Swaps in a minibinder against YfcL

Target, the YfcL protein of Marinomonas primoryensis: MTITFAERADQLCDRLREMEHHAEEGDQLFYCAYLLGLLGLHSGTEGEGQKVFDNAFTTILQETLEVEGVMESDQENITALWETICKKEIS

Starting binder: SEEEKEEILRILRRRLERIRNRFKEIKDEADDDVVERFYDRFKLYVAAQRRLQRFLKYGDDDDEEEIEELMAEVEILAEALEDFIEEVEEELRQ

Here is the predicted structure of the unmutated complex.
């Protein structure tokens, strides 16, 4: 099963949009929006493979969170959300 | 223009974080209905940002009218959120 990077990014964004739509907690809304924005920015790279995309994005996410000076608690929660959505359906 | 699009998107992401952090500083002092109204509006802003981001990444660069409409919507909603936060901050200072 080979999914393109664009297809994987769309799949993950769709899940985040659903979570964002039902979010009643303000922090959850922010975390969803942060990931959605970053996924949209970095999803256009050519490539295939769910695990390849997810691993590359994990690195990008960690670097971005540090460079932008995001609070440690927010970094932890955004990373946990990312891990949740990328593992929701086992590849 | 690709570099310009990426810089615009980065600026939008930083503005999103600043707006959320500013409200988070006063959230515990605000009434529950004020917090709910903030997040209803924040949802609209997030959706508008996402539409602009997707169009800049995947859309037709020549559709200047669509880009302008999306950017205007983001700006209007961001300003409304910032004005809302300022009003709440003034009320809390008494």
């Amino acid at each position: 099963m080979t999914i393109t990077f664009a297809e994987r990014a769309d799949q993950l964004c769709d899940r985040l949009r659903e979570m964002e739509h039902h979010a009643e907690e303000g922090d959850q809304l922010f975390y969803c929006a942060y990931l959605l924005g970053l996924l949209g920015l970095h999803s256009g790279t050519e490539g295939e493979g769910q695990k390849v995309f997810d691993n590359a994005f994990t690195t990008i996410l960690q670097e971005t969170l540090e460079v932008e000076g995001v609070m440690e608690s927010d970094q932890e929660n955004i990373t946990a959300l990312w891990e949740t959505i990328c593992k929701k359906e086992i590849s | 223009s690709e570099e310009e699009k990426e810089e615009i998107l980065r600026i939008l992401r930083r503005r999103l974080e600043r707006i959320r952090n500013r409200f988070k500083e006063i959230k515990d002092e605000a009434d529950d209905d004020v917090v709910e109204r903030f997040y209803d509006r924040f949802k609209l802003y997030v959706a508008a940002q996402r539409r602009l981001q997707r169009f800049l990444k995947y859309g037709d660069d020549d559709d200047e009218e669509e880009i302008e409409e999306l950017m205007a919507e983001v700006e209007i909603l961001a300003e409304a959120l910032e004005d809302f936060i300022e009003e709440v901050e003034e009320e809390l200072r008494q």

All structures and binding effects here are computational predictions, not experimental measurements.

1. Problem: Are the binder swaps Leu9 to Ile, Arg54 to Glu and Lys57 to Arg expected to increase affinity? Solution: Yes, an increase is expected. On helix 2, Glu54 turns a like-charge pairing with target Arg17 into a salt bridge, while Arg57 reaches target Asp10, Gly40 and Ser43. On helix 1, Ile9 keeps target Leu41 and adds Gly37. Charge matching plausibly helps, though no swap is isolated. All three enter the baseline, the best design so far.

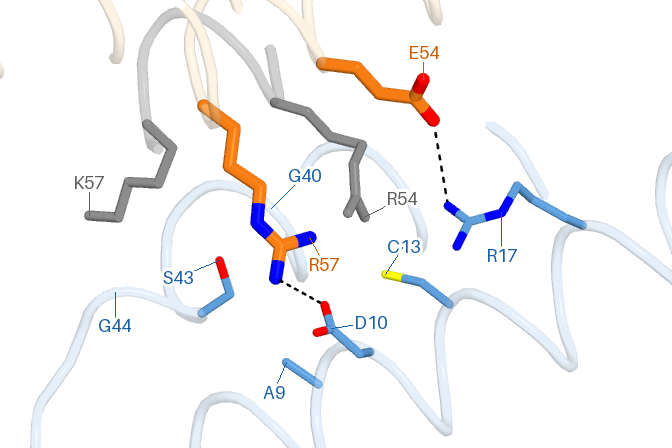
Lys57 to Arg and Arg54 to Glu (old gray, new orange), with target Asp10, Arg17 and Ser43 in blue. Only one of the repeated predictions is pictured each time, with dashes for its possible hydrogen bonds; the discussion ignores those that don't recur across predictions.

2. Problem: Say plainly whether Lys43 to Arg helps or harms predicted binding. Solution: Neither, really. Both side chains on helix 2 rest against target Leu29, and arginine's added hydrogen bond to the target's Ala23 backbone brings no evident benefit. Lys43 stays.

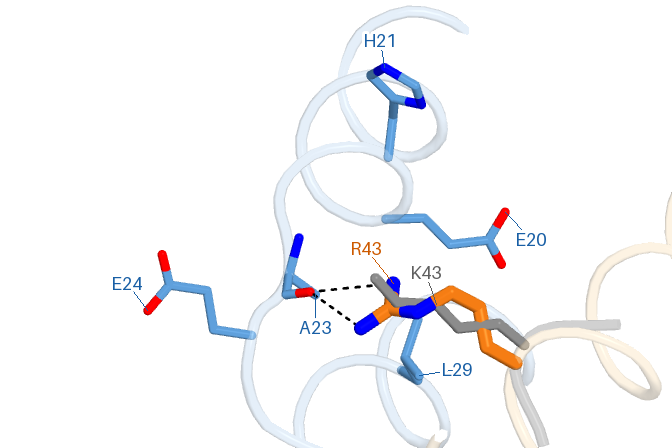
Lys43 to Arg, with target Ala23 and Leu29.

3. Problem: Do Glu6 to Gln and Arg57 to Tyr push predicted affinity up or down? Solution: Neither direction, it seems. Gln6 still touches target Leu41. Tyr57 gives up target Asp10 and Ser43 but hydrogen-bonds to the Gly37 backbone and meets Leu41, perhaps an even trade. The baseline stands.

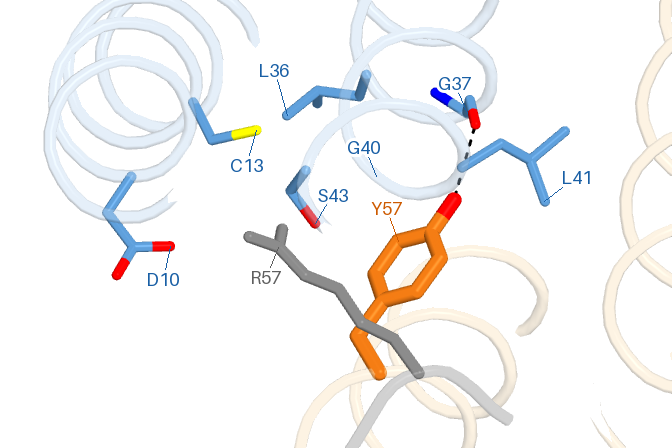
Arg57 to Tyr, with target Asp10, Gly37 and Leu41.

4. Problem: Identify the impact of Leu16 to Phe on modelled binding strength. Solution: Modelled strength decreases. This helix 1 position keeps target Phe30 and adds Ala33, so the contacts do not explain the drop; the ring may be too bulky. Leu16 stays.

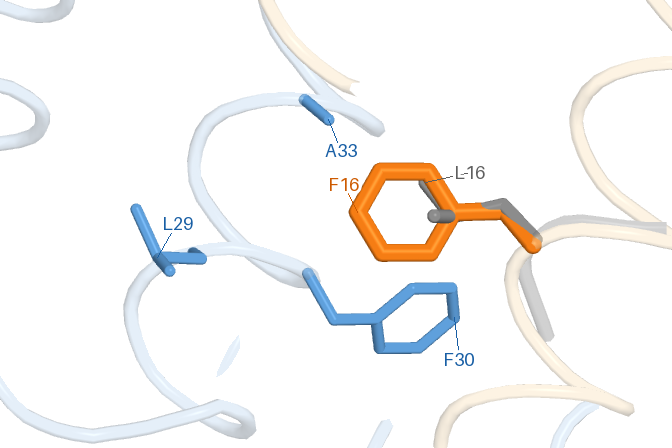
Leu16 to Phe, with target Phe30 and Ala33.

5. Problem: Comment on whether Arg20 to Asn favors or disfavors predicted binding. Solution: It strongly disfavors predicted binding. From helix 1, Arg20 forms salt bridges with target Asp27 and Asp74. Short, neutral asparagine still touches target Phe30 but offers those acids only a hydrogen bond to Asp27, so lost charge pairing is the likely cost. Arg20 stays.

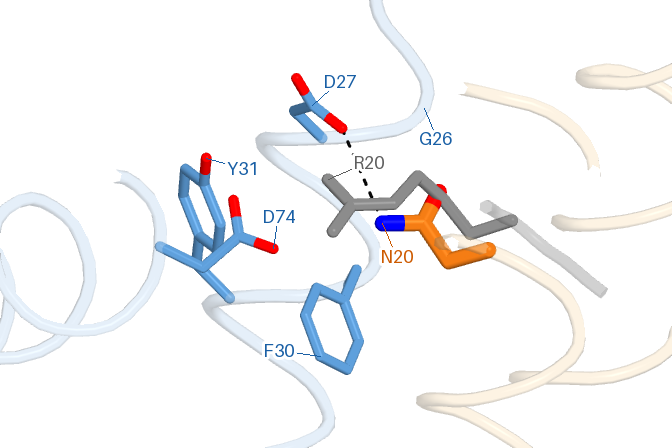
Arg20 to Asn, with target Asp27, Phe30 and Asp74.

6. Problem: Is Arg13 to Asn expected to increase affinity? Solution: Yes, an increase is expected. This helix 1 position loses its salt bridge to target Glu68, but stays against Tyr34 and gains a hydrogen bond to its backbone. A compact polar group may fit better here. Asn13 joins the baseline.

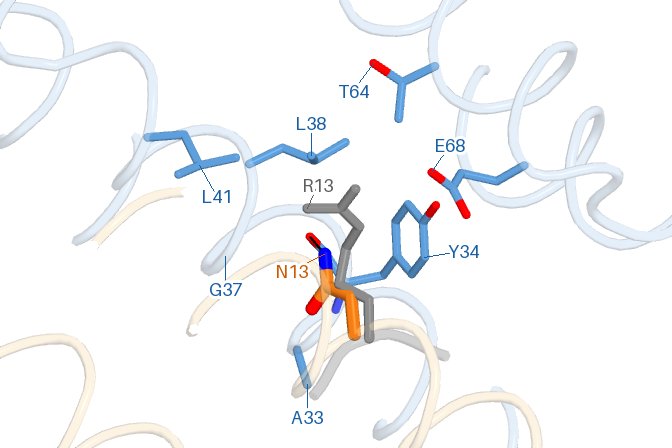
Arg13 to Asn, with target Tyr34 and Glu68.

7. Problem: Do Arg20 to Leu and Lys24 to Leu help or harm predicted binding? Solution: They harm it greatly. The binder can no longer be placed reliably. Both original residues pair with target Asp27, and Arg20 also with Asp74; nonpolar leucines presumably leave those acids without partners. Neither swap is kept.

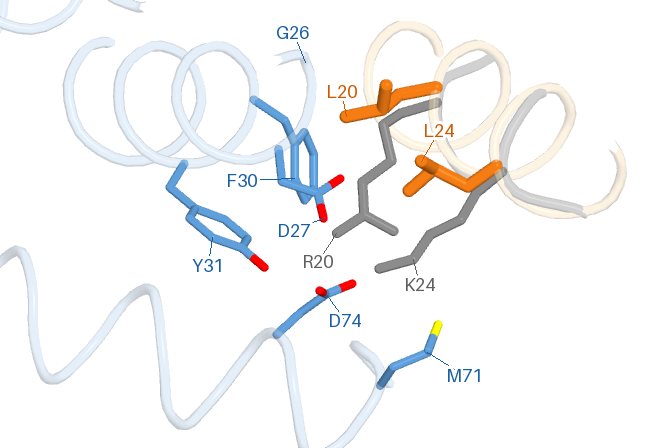
Arg20 to Leu and Lys24 to Leu, overlaid on the earlier pose, with target Asp27 and Asp74.

8. Problem: In your opinion, does Val46 to Ile push computed affinity up or down? Solution: Neither way, it seems. On helix 2, the slightly larger side chain retains target Leu29 and Ala33 while losing Glu20, suggesting that either branched hydrophobic residue fits. Val46 stays.

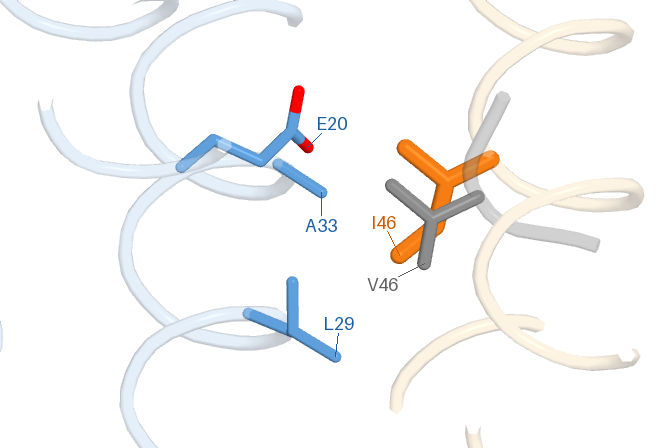
Val46 to Ile, with target Glu20, Leu29 and Ala33.

9. Problem: Identify the impact of Arg20 to Ala and Lys43 to Gln on predicted binding strength. Solution: It decreases sharply. No dependable binding arrangement emerges. Losing the salt bridges to target Asp27 and Asp74 is a likely cause, although the swap beside target Leu29 may contribute. The baseline stands.

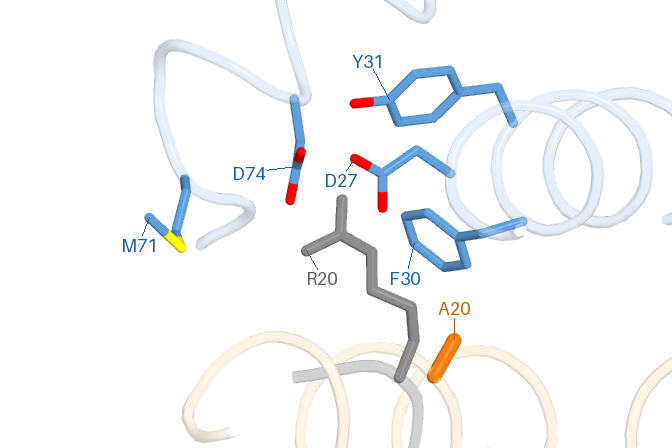
Arg20 to Ala, with target Asp27, Phe30 and Asp74.

10. Problem: Do Arg20 to Gln, Val46 to Ala and Glu54 to Thr favor or disfavor modelled binding? Solution: They disfavor it. The binder sits differently: Gln20 hydrogen-bonds to target Arg17, formerly the partner of binder Glu54, while Ala46 and Thr54 only graze the target. Removing salt bridges from both helices may permit the shift. None is kept.

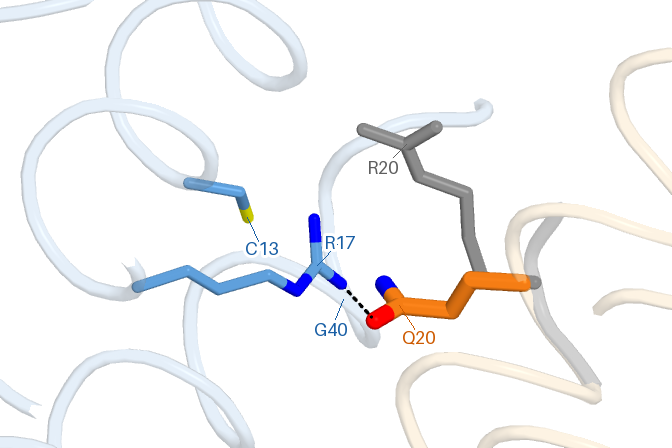
Arg20 to Gln, with the old binder overlaid on the new pose beside target Cys13, Arg17 and Gly40.

11. Problem: Are Ile9 to Ser, Asn21 to His and Lys43 to Tyr expected to increase affinity? Solution: No; a large decrease is expected. The binder's placement becomes uncertain. In the baseline, Ile9 lies against target Gly37 and Leu41, Lys43 meets target Leu29, and Asn21 skims target Met71 and Asp74. No single swap can be blamed, and all are dropped.

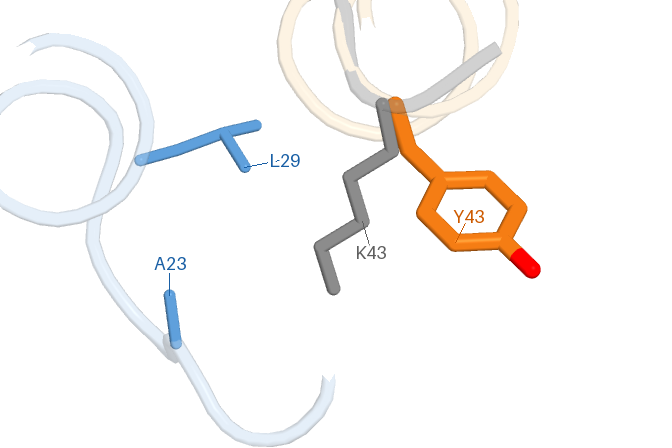
Lys43 to Tyr, overlaid on the earlier pose, with target Ala23 and Leu29.

12. Problem: Say plainly whether Tyr39 to Leu helps or harms predicted binding. Solution: It harms it greatly. This helix 2 position exchanges target Gly26 for Glu25. Binder Asn13 loses its backbone hydrogen bond, and binder Phe42 and Val46 lose target Phe30 and Glu20, respectively. The ring may help seat this particular baseline, which keeps Tyr39.

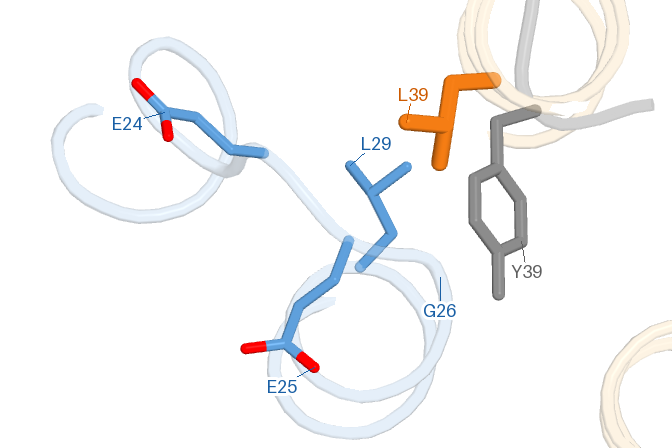
Tyr39 to Leu, with target Glu25 and Gly26.

13. Problem: Does Glu17 to Lys push predicted affinity up or down? Solution: Up, by a large margin. On helix 1, glutamate touches target Phe30 but sits near the like-charged Asp74. Lysine lies against target Tyr34, Glu68 and Val70 and hydrogen-bonds to the Glu68 backbone. Relieved repulsion and new packing may both contribute. Lys17 joins the baseline.

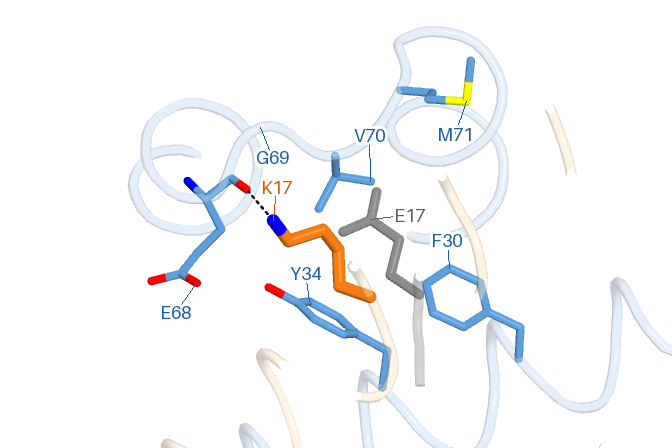
Glu17 to Lys, with target Tyr34, Glu68 and Val70.

14. Problem: Identify the impact of Lys43 to Arg on this baseline's computed binding strength. Solution: It is essentially unaffected. Arginine again keeps target Leu29 and adds a hydrogen bond to the Ala23 backbone, so an extra bond need not improve a design. Lys43 stays.

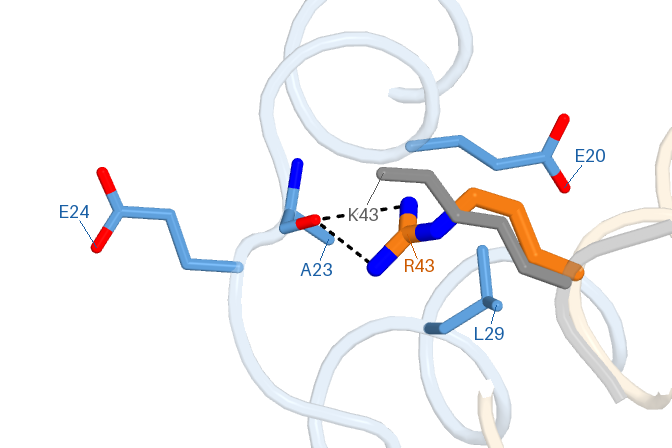
Lys43 to Arg, with target Ala23 and Leu29.

15. Problem: Comment on whether Lys17 to Ile favors or disfavors predicted binding. Solution: It does neither. Isoleucine retains target Tyr34, Glu68 and Val70 without the hydrogen bond, while binder Asn13 shifts its bond to the target's Gly37 backbone. Lysine's advantage over glutamate therefore seems not to require positive charge. Lys17 stays.

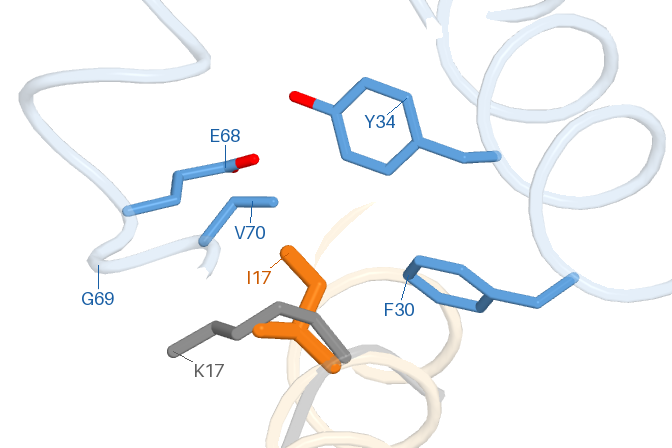
Lys17 to Ile, with target Tyr34, Glu68 and Val70.

16. Problem: Are Phe38 to His and Glu75 to Asp expected to increase affinity? Solution: Yes, an increase is expected. Neither position, on helices 2 and 3 respectively, steadily touches the target before or after, so direct contacts offer no explanation. Among shifts elsewhere, binder Lys24 regains its salt bridge with target Asp27, and binder Tyr39 bonds to the target's Ala23 backbone. Both swaps join the baseline.

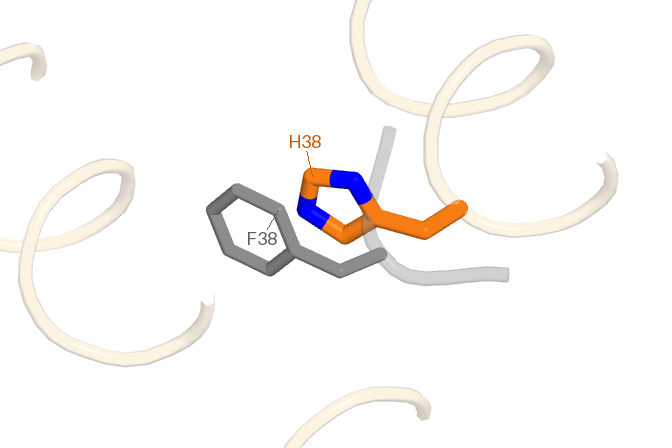
Phe38 to His, with no target residue near enough to draw.

17. Problem: Do Glu6 to Gln, Arg10 to Gln and Tyr39 to Leu help or harm predicted binding? Solution: Neither, really. Both glutamines preserve contact with target Leu41. Leu39 keeps only target Glu25, losing Ala23, Glu24, Gly26 and Leu29. The changed baseline or accompanying swaps may offset the penalty seen in trial 12. None is kept.

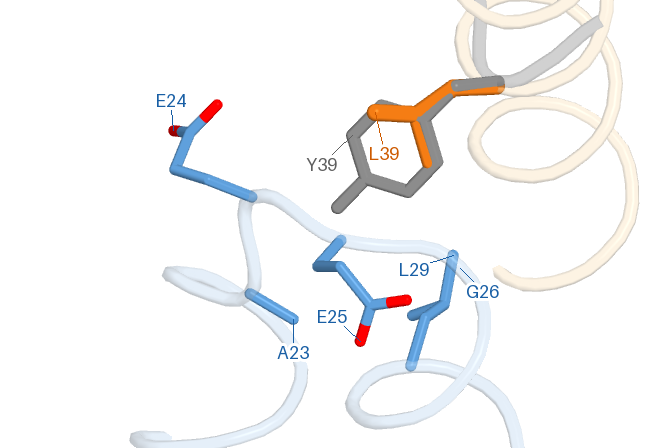
Tyr39 to Leu, with target Ala23, Glu25 and Leu29.

The best design, from trial 16, carries Ile9, Asn13, Lys17, His38, Glu54, Arg57 and Asp75, and is predicted to bind far better than the start.

Final binder: SEEEKEEIIRILNRRLKRIRNRFKEIKDEADDDVVERHYDRFKLYVAAQRRLQEFLRYGDDDDEEEIEELMAEVDILAEALEDFIEEVEEELRQ

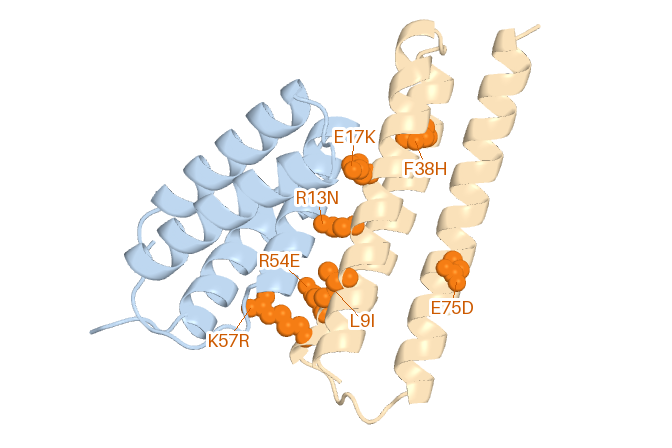
The final complex, with the target pale blue, the binder pale orange and side chains changed from the start as orange spheres.

On binder helix 1, the predictions favor Arg20 facing target Asp27 and Asp74, supported by Lys24; every trial replacing Arg20 fares worse. They also favor compact, polar Asn13 by the target's Tyr34 backbone, leucine over phenylalanine at 16, and lysine or isoleucine over glutamate at 17.

On helix 2, the favored design sets Tyr39, Phe42 and a branched hydrophobic residue at 46 around target Leu29. Binder Glu54 complements target Arg17, though its benefit is never isolated, and position 57 appears to accept arginine or tyrosine. His38 and Asp75 are favored as a pair, for unclear reasons. The predictions argue against neutralizing position 20, placing an acid near target Asp74, or assuming that Tyr39 can be replaced in every background.